# Fitting a nanobody to a bacterial acyl carrier protein

This site on a bacterial acyl carrier protein poses a mixed chemical problem. The target's helical leucines L35, L37 and L38 lie beside acidic E31 and D33 and polar Q15, S34 and S39. A binder must cover the hydrocarbon while compensating any polar groups it takes away from water.

Target sequence: MTKKEFLEELSNAIQLDYTLREDQDLNEIEEYDSLALLSVSALFSEHFNLEIEGHVLRNCQNVSDLIALAKDHIKD

Starting nanobody: EVQLVESGGGLVQPGGSLTLSCAASGFTIRDFILAWYRQAPGKKRELVAGIDEGGSTRYMDSVKGRFTISRDNAKNSVYLQMNSLRAEDTAVYYCAAITFEPPFLEYWGQGTLVTVSS

Numbering is sequential along each chain, without an antibody scheme. All structures and binding effects described here are computed, and none is measured. Substitutions are always in the binder, and each variant is compared with the parent sequence, the best design up to that point.

## T57L + F104R

Binder T57 in CDR2 grazes target L35, while F104 in CDR3 rests against target H55. The pair is predicted to impair binding. The variant cannot be placed reliably on the target, so no contacts are available to explain the result. The starting sequence remains the parent.

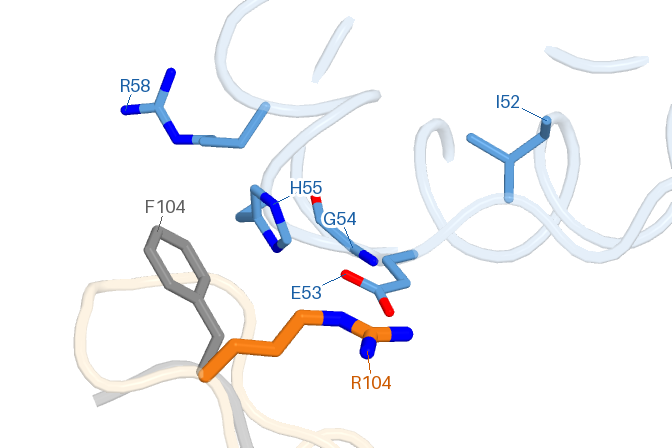
F104R, overlaid on the parent's pose near target G54, H55 and R58, with the old side chain gray, the new one orange and target residues blue. In every panel, a dashed line is a polar contact in that particular model; some don't hold up in repeat predictions, and the text doesn't count them.

## D52N + R58N

In CDR2, D52 lies against target L35. Binder R58 forms a salt bridge with target D33, hydrogen-bonds to the backbones of A13, I14 and E31, and touches Q15, L35 and A36. Together the substitutions are predicted to improve binding, and both are carried forward.

N52 only brushes target D33, S34 and L35. N58 keeps contact with target Q15 and L35 and hydrogen-bonds to S39, while binder E53 gains a bond to target S34. Removing a negative charge near target D33 may outweigh the arginine's lost bonds, although neither substitution is tested alone.

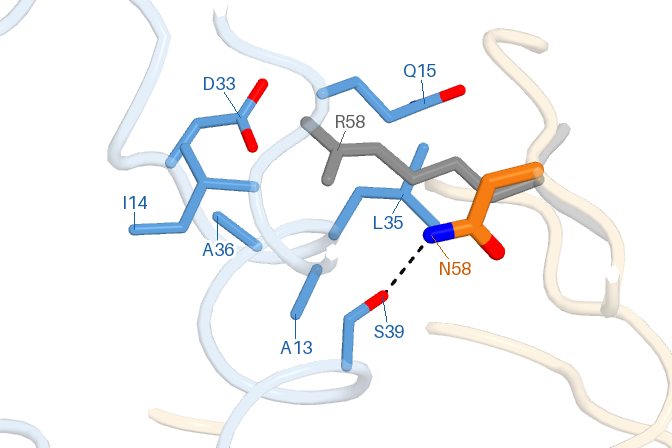
R58N beside target A13, Q15, D33, L35 and S39.

## S56R

Binder S56 in CDR2 makes only glancing contact with target L35. Arginine here is predicted to improve binding and joins the parent sequence.

R56 lies along target L35, pairs with D33 and hydrogen-bonds to the E31 backbone. Further hydrogen bonds link binder N52 to target D33, the T57 backbone to target Q15, and N58 to the target A13 backbone. Arginine probably suits this spot because its hydrocarbon stem covers leucine while its charged tip reaches the acid.

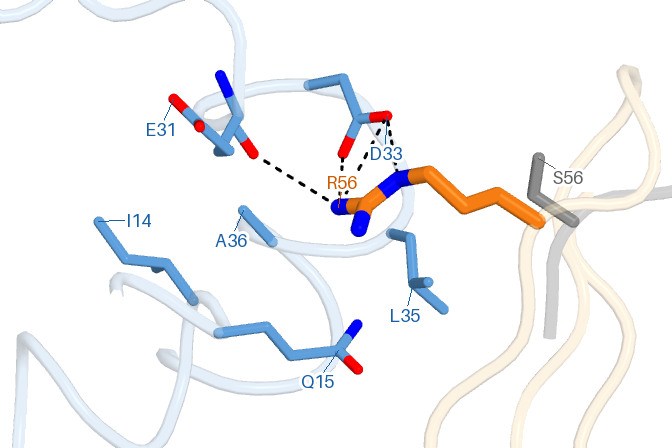
S56R with target Q15, E31, D33 and L35.

## I51M + F100H

I51 in CDR2 scarcely reaches target L35. F100 in CDR3 sits against target L37, L38 and G54, its backbone bonded to target R58. This variant is predicted to impair binding severely and is set aside.

M51 stays peripheral. H100 retains those contacts and adds a hydrogen bond to the target S34 backbone, but binder F104 leaves target G54. A polar ring may be costly to bury among leucines, and methionine may disturb the support of CDR2.

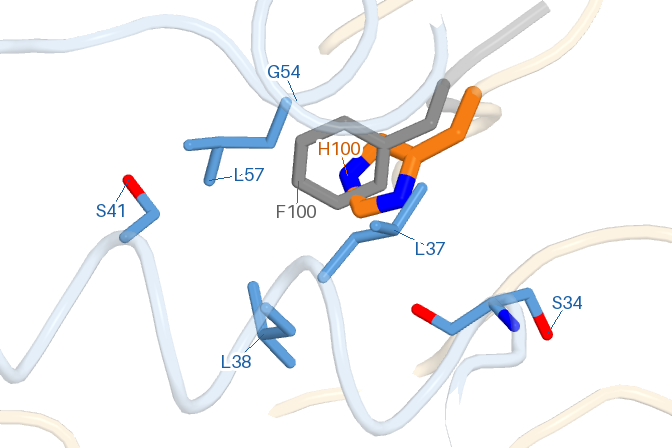
F100H among target S34, L37, L38 and G54.

## N58H + F100Q

Binder N58 hydrogen-bonds to target S39 and the A13 backbone, and F100 covers target L37, L38 and G54. Replacing both is predicted to impair binding greatly, so the parent sequence stands.

H58 keeps the bond to target S39 but loses A13, and Q100 touches target S34 and L37 while giving up L38 and G54. The salt bridge from binder E101 to target R58 disappears, and the acidic E46 residues of the two chains draw close. Poorer leucine coverage and charge repulsion may both contribute.

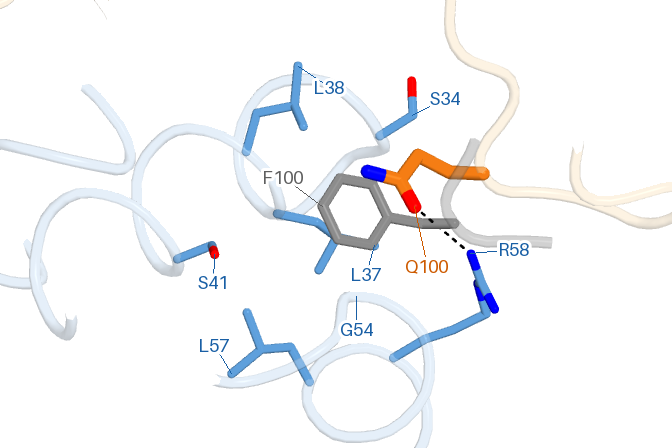
F100Q near target S34, L37, L38, G54 and R58.

## I51V + F100L

Binder I51 lies at the fringe of target L35, whereas F100 presses against target L37, L38 and G54. The combination is predicted to impair binding sharply, and neither substitution is kept.

V51 remains marginal. L100 meets target S34 and L37 but misses L38 and G54, and binder I33 also loses target L38. Hydrophobicity alone seems insufficient to replace a broad ring, though V51 may share the cost.

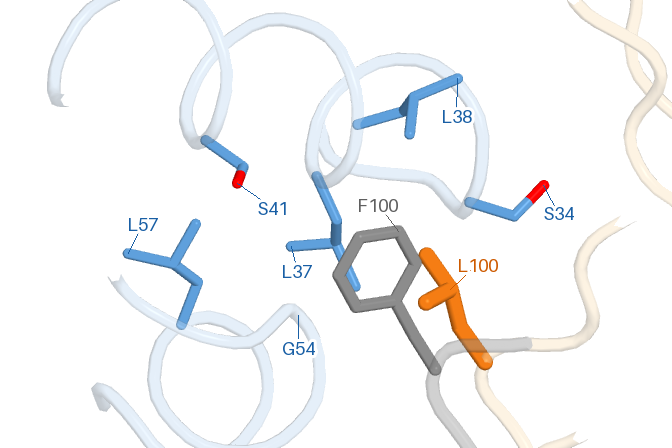
F100L beside target S34, L37, L38 and G54.

## A35V + E53S

A35 in CDR1 skims target L38, and E53 in CDR2 hydrogen-bonds to target S34. These substitutions are predicted to impair binding severely, leaving the parent sequence unchanged.

V35 still only skims target L38, and S53 has no stable partner. Binder framework residue L47 loses target A42 and E46, while N52 slips off target L35. Such scattered losses suggest that added bulk may shift the binder, but the missing hydrogen bond could also matter.

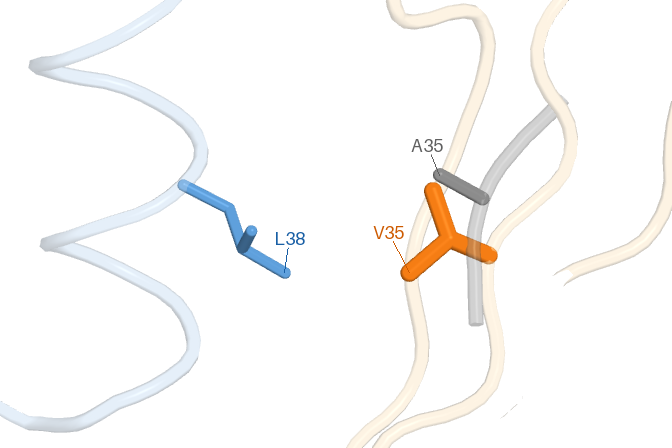
A35V next to target L38.

## N52S + N58H

Both binder asparagines touch target L35, with N52 bonded to target D33 and N58 to target S39 and the A13 backbone. Exchanging them is predicted to impair binding, so both stay.

S52 and H58 preserve contact with target L35, but the bonds to D33 and A13 vanish, and the two chains' E46 residues again approach. Serine is probably too short, and histidine differently shaped, to reproduce the amides' bonding.

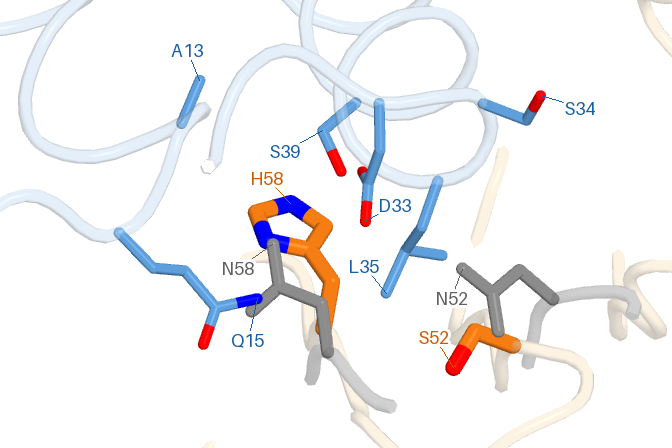
N52S + N58H with target A13, Q15, D33, L35 and S39.

## N52D + F104Y

Binder N52 hydrogen-bonds to target D33, and F104 leans on target G54 and H55. The variant is predicted to impair binding and is dropped.

D52 places a carboxylate close to target D33, and binder E53, R56 and T57 each lose hydrogen bonding to the target. Y104 keeps only target H55. Repulsion between the acids is a plausible cause, although the tyrosine's share is unresolved.

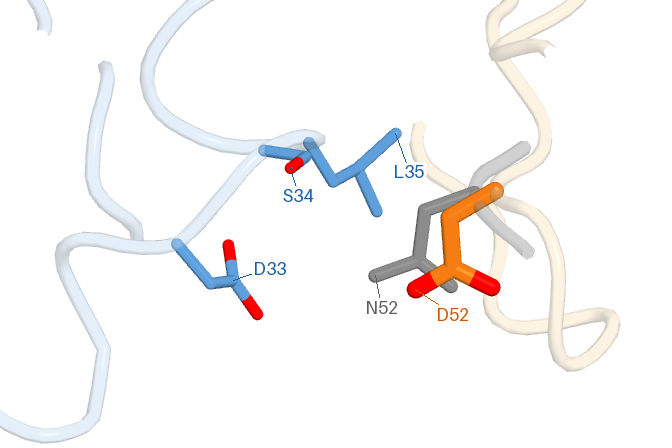
N52D near target D33, S34 and L35.

## F100H

Binder F100 contacts target L37, L38 and G54 and bonds through its backbone to target R58. Histidine alone is predicted to impair binding, and phenylalanine is retained.

H100 touches the same patch and bonds to the target S34 backbone, but loses the bond to target R58. The new bond apparently fails to repay burial of a smaller, more polar ring. The larger predicted loss with I51M + F100H suggests that methionine carries its own cost.

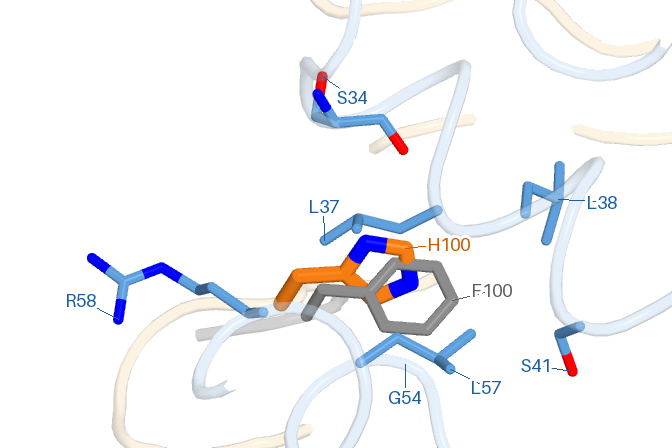
F100H with target S34, L37, L38, G54 and R58.

## N52S + F104Y

Binder N52 engages target D33 and L35, while F104 lies over target G54 and H55. This pairing is predicted to impair binding and is not adopted.

S52 holds only target L35, and Y104 only target H55. Binder E101 also loses its salt bridge to target R58. The missing bond to target D33 recurs in both serine variants, making it a likely contributor.

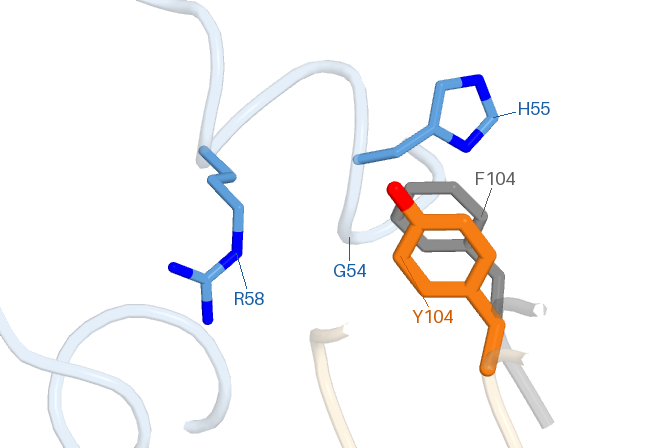
F104Y beside target G54, H55 and R58.

## I33T + F100Y

I33 in CDR1 touches target S34 and L38, and binder F100 covers target L37, L38 and G54. The two substitutions are predicted to improve binding, and both enter the parent sequence.

T33 lies against target S34 and L35. Y100 preserves the ring's contacts, adds target S34 and bonds to that serine through its own backbone. Binder I98 now meets target L38, and R56 bonds to target Q15, although binder E53 loses its bond to target S34. The loops may settle more closely around the helix, but the credit belongs to the pair.

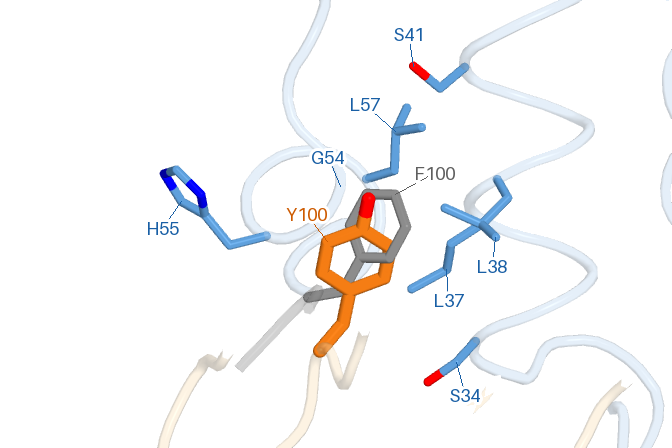
F100Y among target S34, L37, L38 and G54.

## R56N + N58Y

Binder R56 engages target Q15, E31, D33 and L35, and N58 bridges target A13 and S39. Changing both is predicted to impair binding, so the parent sequence is kept.

N56 merely grazes target L35, while Y58 rests on target L35 and S39 without hydrogen bonds. Contact from a larger ring probably cannot make up for the dismantled polar network.

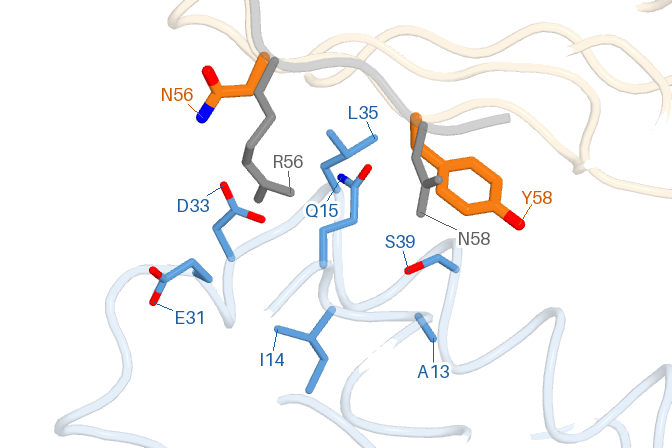
R56N + N58Y near target A13, Q15, E31, D33, L35 and S39.

## N52R

Binder N52 touches target L35 and hydrogen-bonds to D33. Arginine at this position is predicted to impair binding greatly and is discarded.

R52 keeps target L35 and forms a salt bridge with D33, so its own contacts do not explain the loss. However, binder T33 loses target L35, and I98 loses target L38. The long side chain may crowd the interface, where binder R56 already pairs with the same acid.

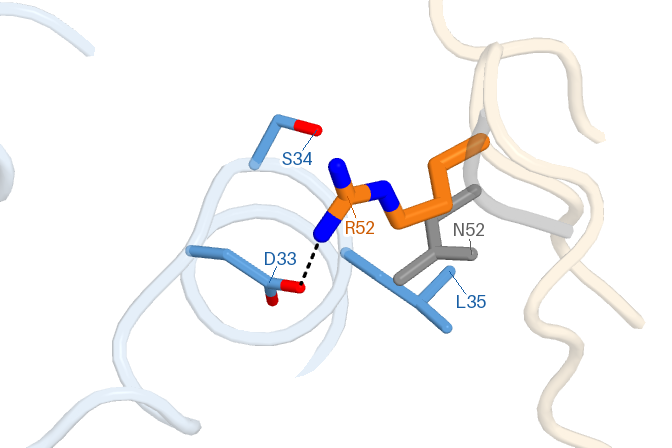
N52R beside target D33, S34 and L35.

## N58D + Y100F

Binder N58 bonds to target S39 and the A13 backbone, and the backbone of Y100 bonds to target S34. The substitutions are predicted to impair binding, and neither is carried forward.

D58 retains target S39 but loses A13, as expected of a side chain that cannot donate a hydrogen bond to a carbonyl. F100 covers the same residues as tyrosine, but its backbone bond switches to target R58. Binder T33 and N52 both leave target L35. Either substitution could be responsible.

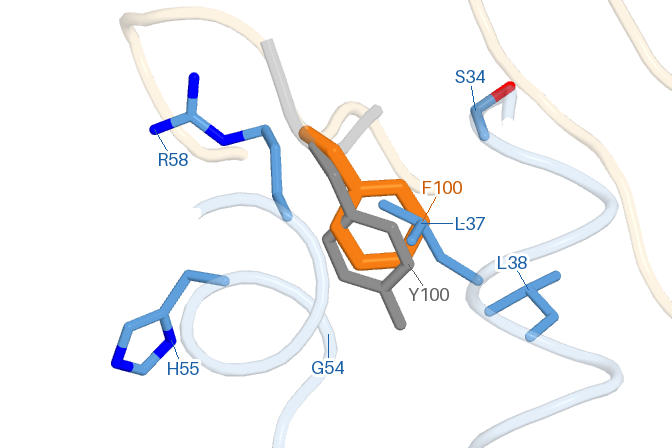
Y100F with target S34, L37, L38, G54 and R58.

## R56F + T57V

Binder R56 bonds to target Q15, E31 and D33 while covering L35, and the T57 backbone bonds to target Q15. This variant is predicted to impair binding and does not replace the parent sequence.

F56 touches only target Q15, whereas V57 preserves the backbone bond. The loss of arginine's charge and hydrogen bonds is therefore the likelier cause.

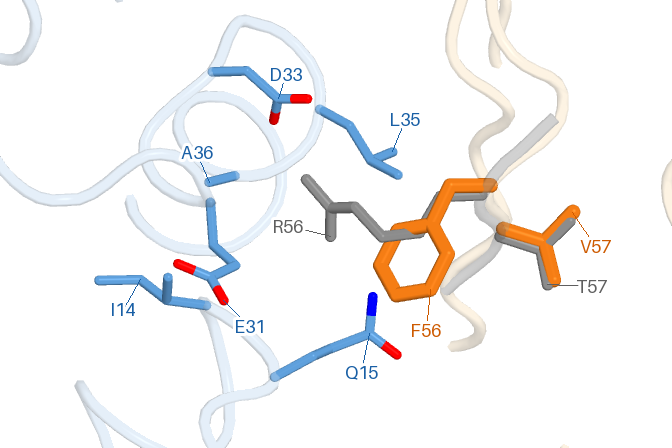
R56F + T57V near target Q15, E31, D33 and L35.

## The resulting design

The best design of the series carries I33T + D52N + S56R + R58N + F100Y. Together these are predicted to improve binding greatly over the start, and the interface is modelled with confidence.

Final sequence: EVQLVESGGGLVQPGGSLTLSCAASGFTIRDFTLAWYRQAPGKKRELVAGINEGGRTNYMDSVKGRFTISRDNAKNSVYLQMNSLRAEDTAVYYCAAITYEPPFLEYWGQGTLVTVSS

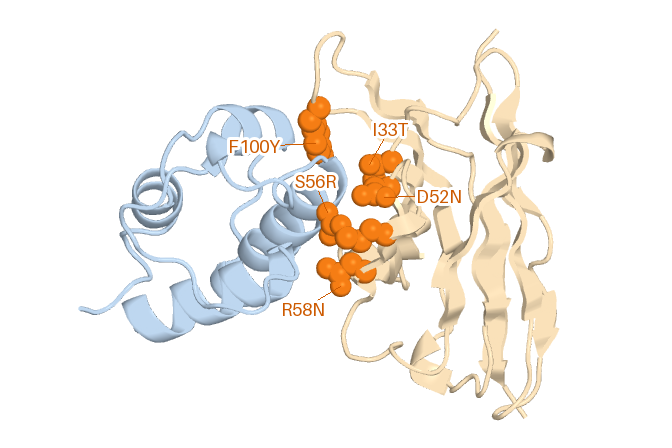
The whole final complex, with the target pale blue, the binder pale orange and side chains that differ from the start as orange spheres.

## What this target wants from a binder

The predictions favor a CDR2 that covers target L35 while bonding to the polar groups around it. That means a compact, neutral asparagine at binder position 52 for target D33, a long, cationic arginine at 56 for target Q15, E31 and D33, and an asparagine at 58 to span target A13 and S39.

Against target L37, L38 and G54, they favor a large aromatic ring at binder position 100, best as tyrosine together with threonine at 33. Binder I98 and L47 add hydrophobic cover on target L38, while binder K44 and E101 form salt bridges to target E51 and R58, though none of these binder positions is varied.

The predictions disfavor acidic, very short or bulky cationic residues at binder position 52, loss of arginine at 56, rings or an acid at 58, and histidine or nonaromatic residues at 100. Variants altering binder positions 35, 51, 53, 57 or 104 also fare worse. Most of these cautions rest on paired substitutions, but N52R and F100H each show alone that a new salt bridge or hydrogen bond need not improve predicted binding.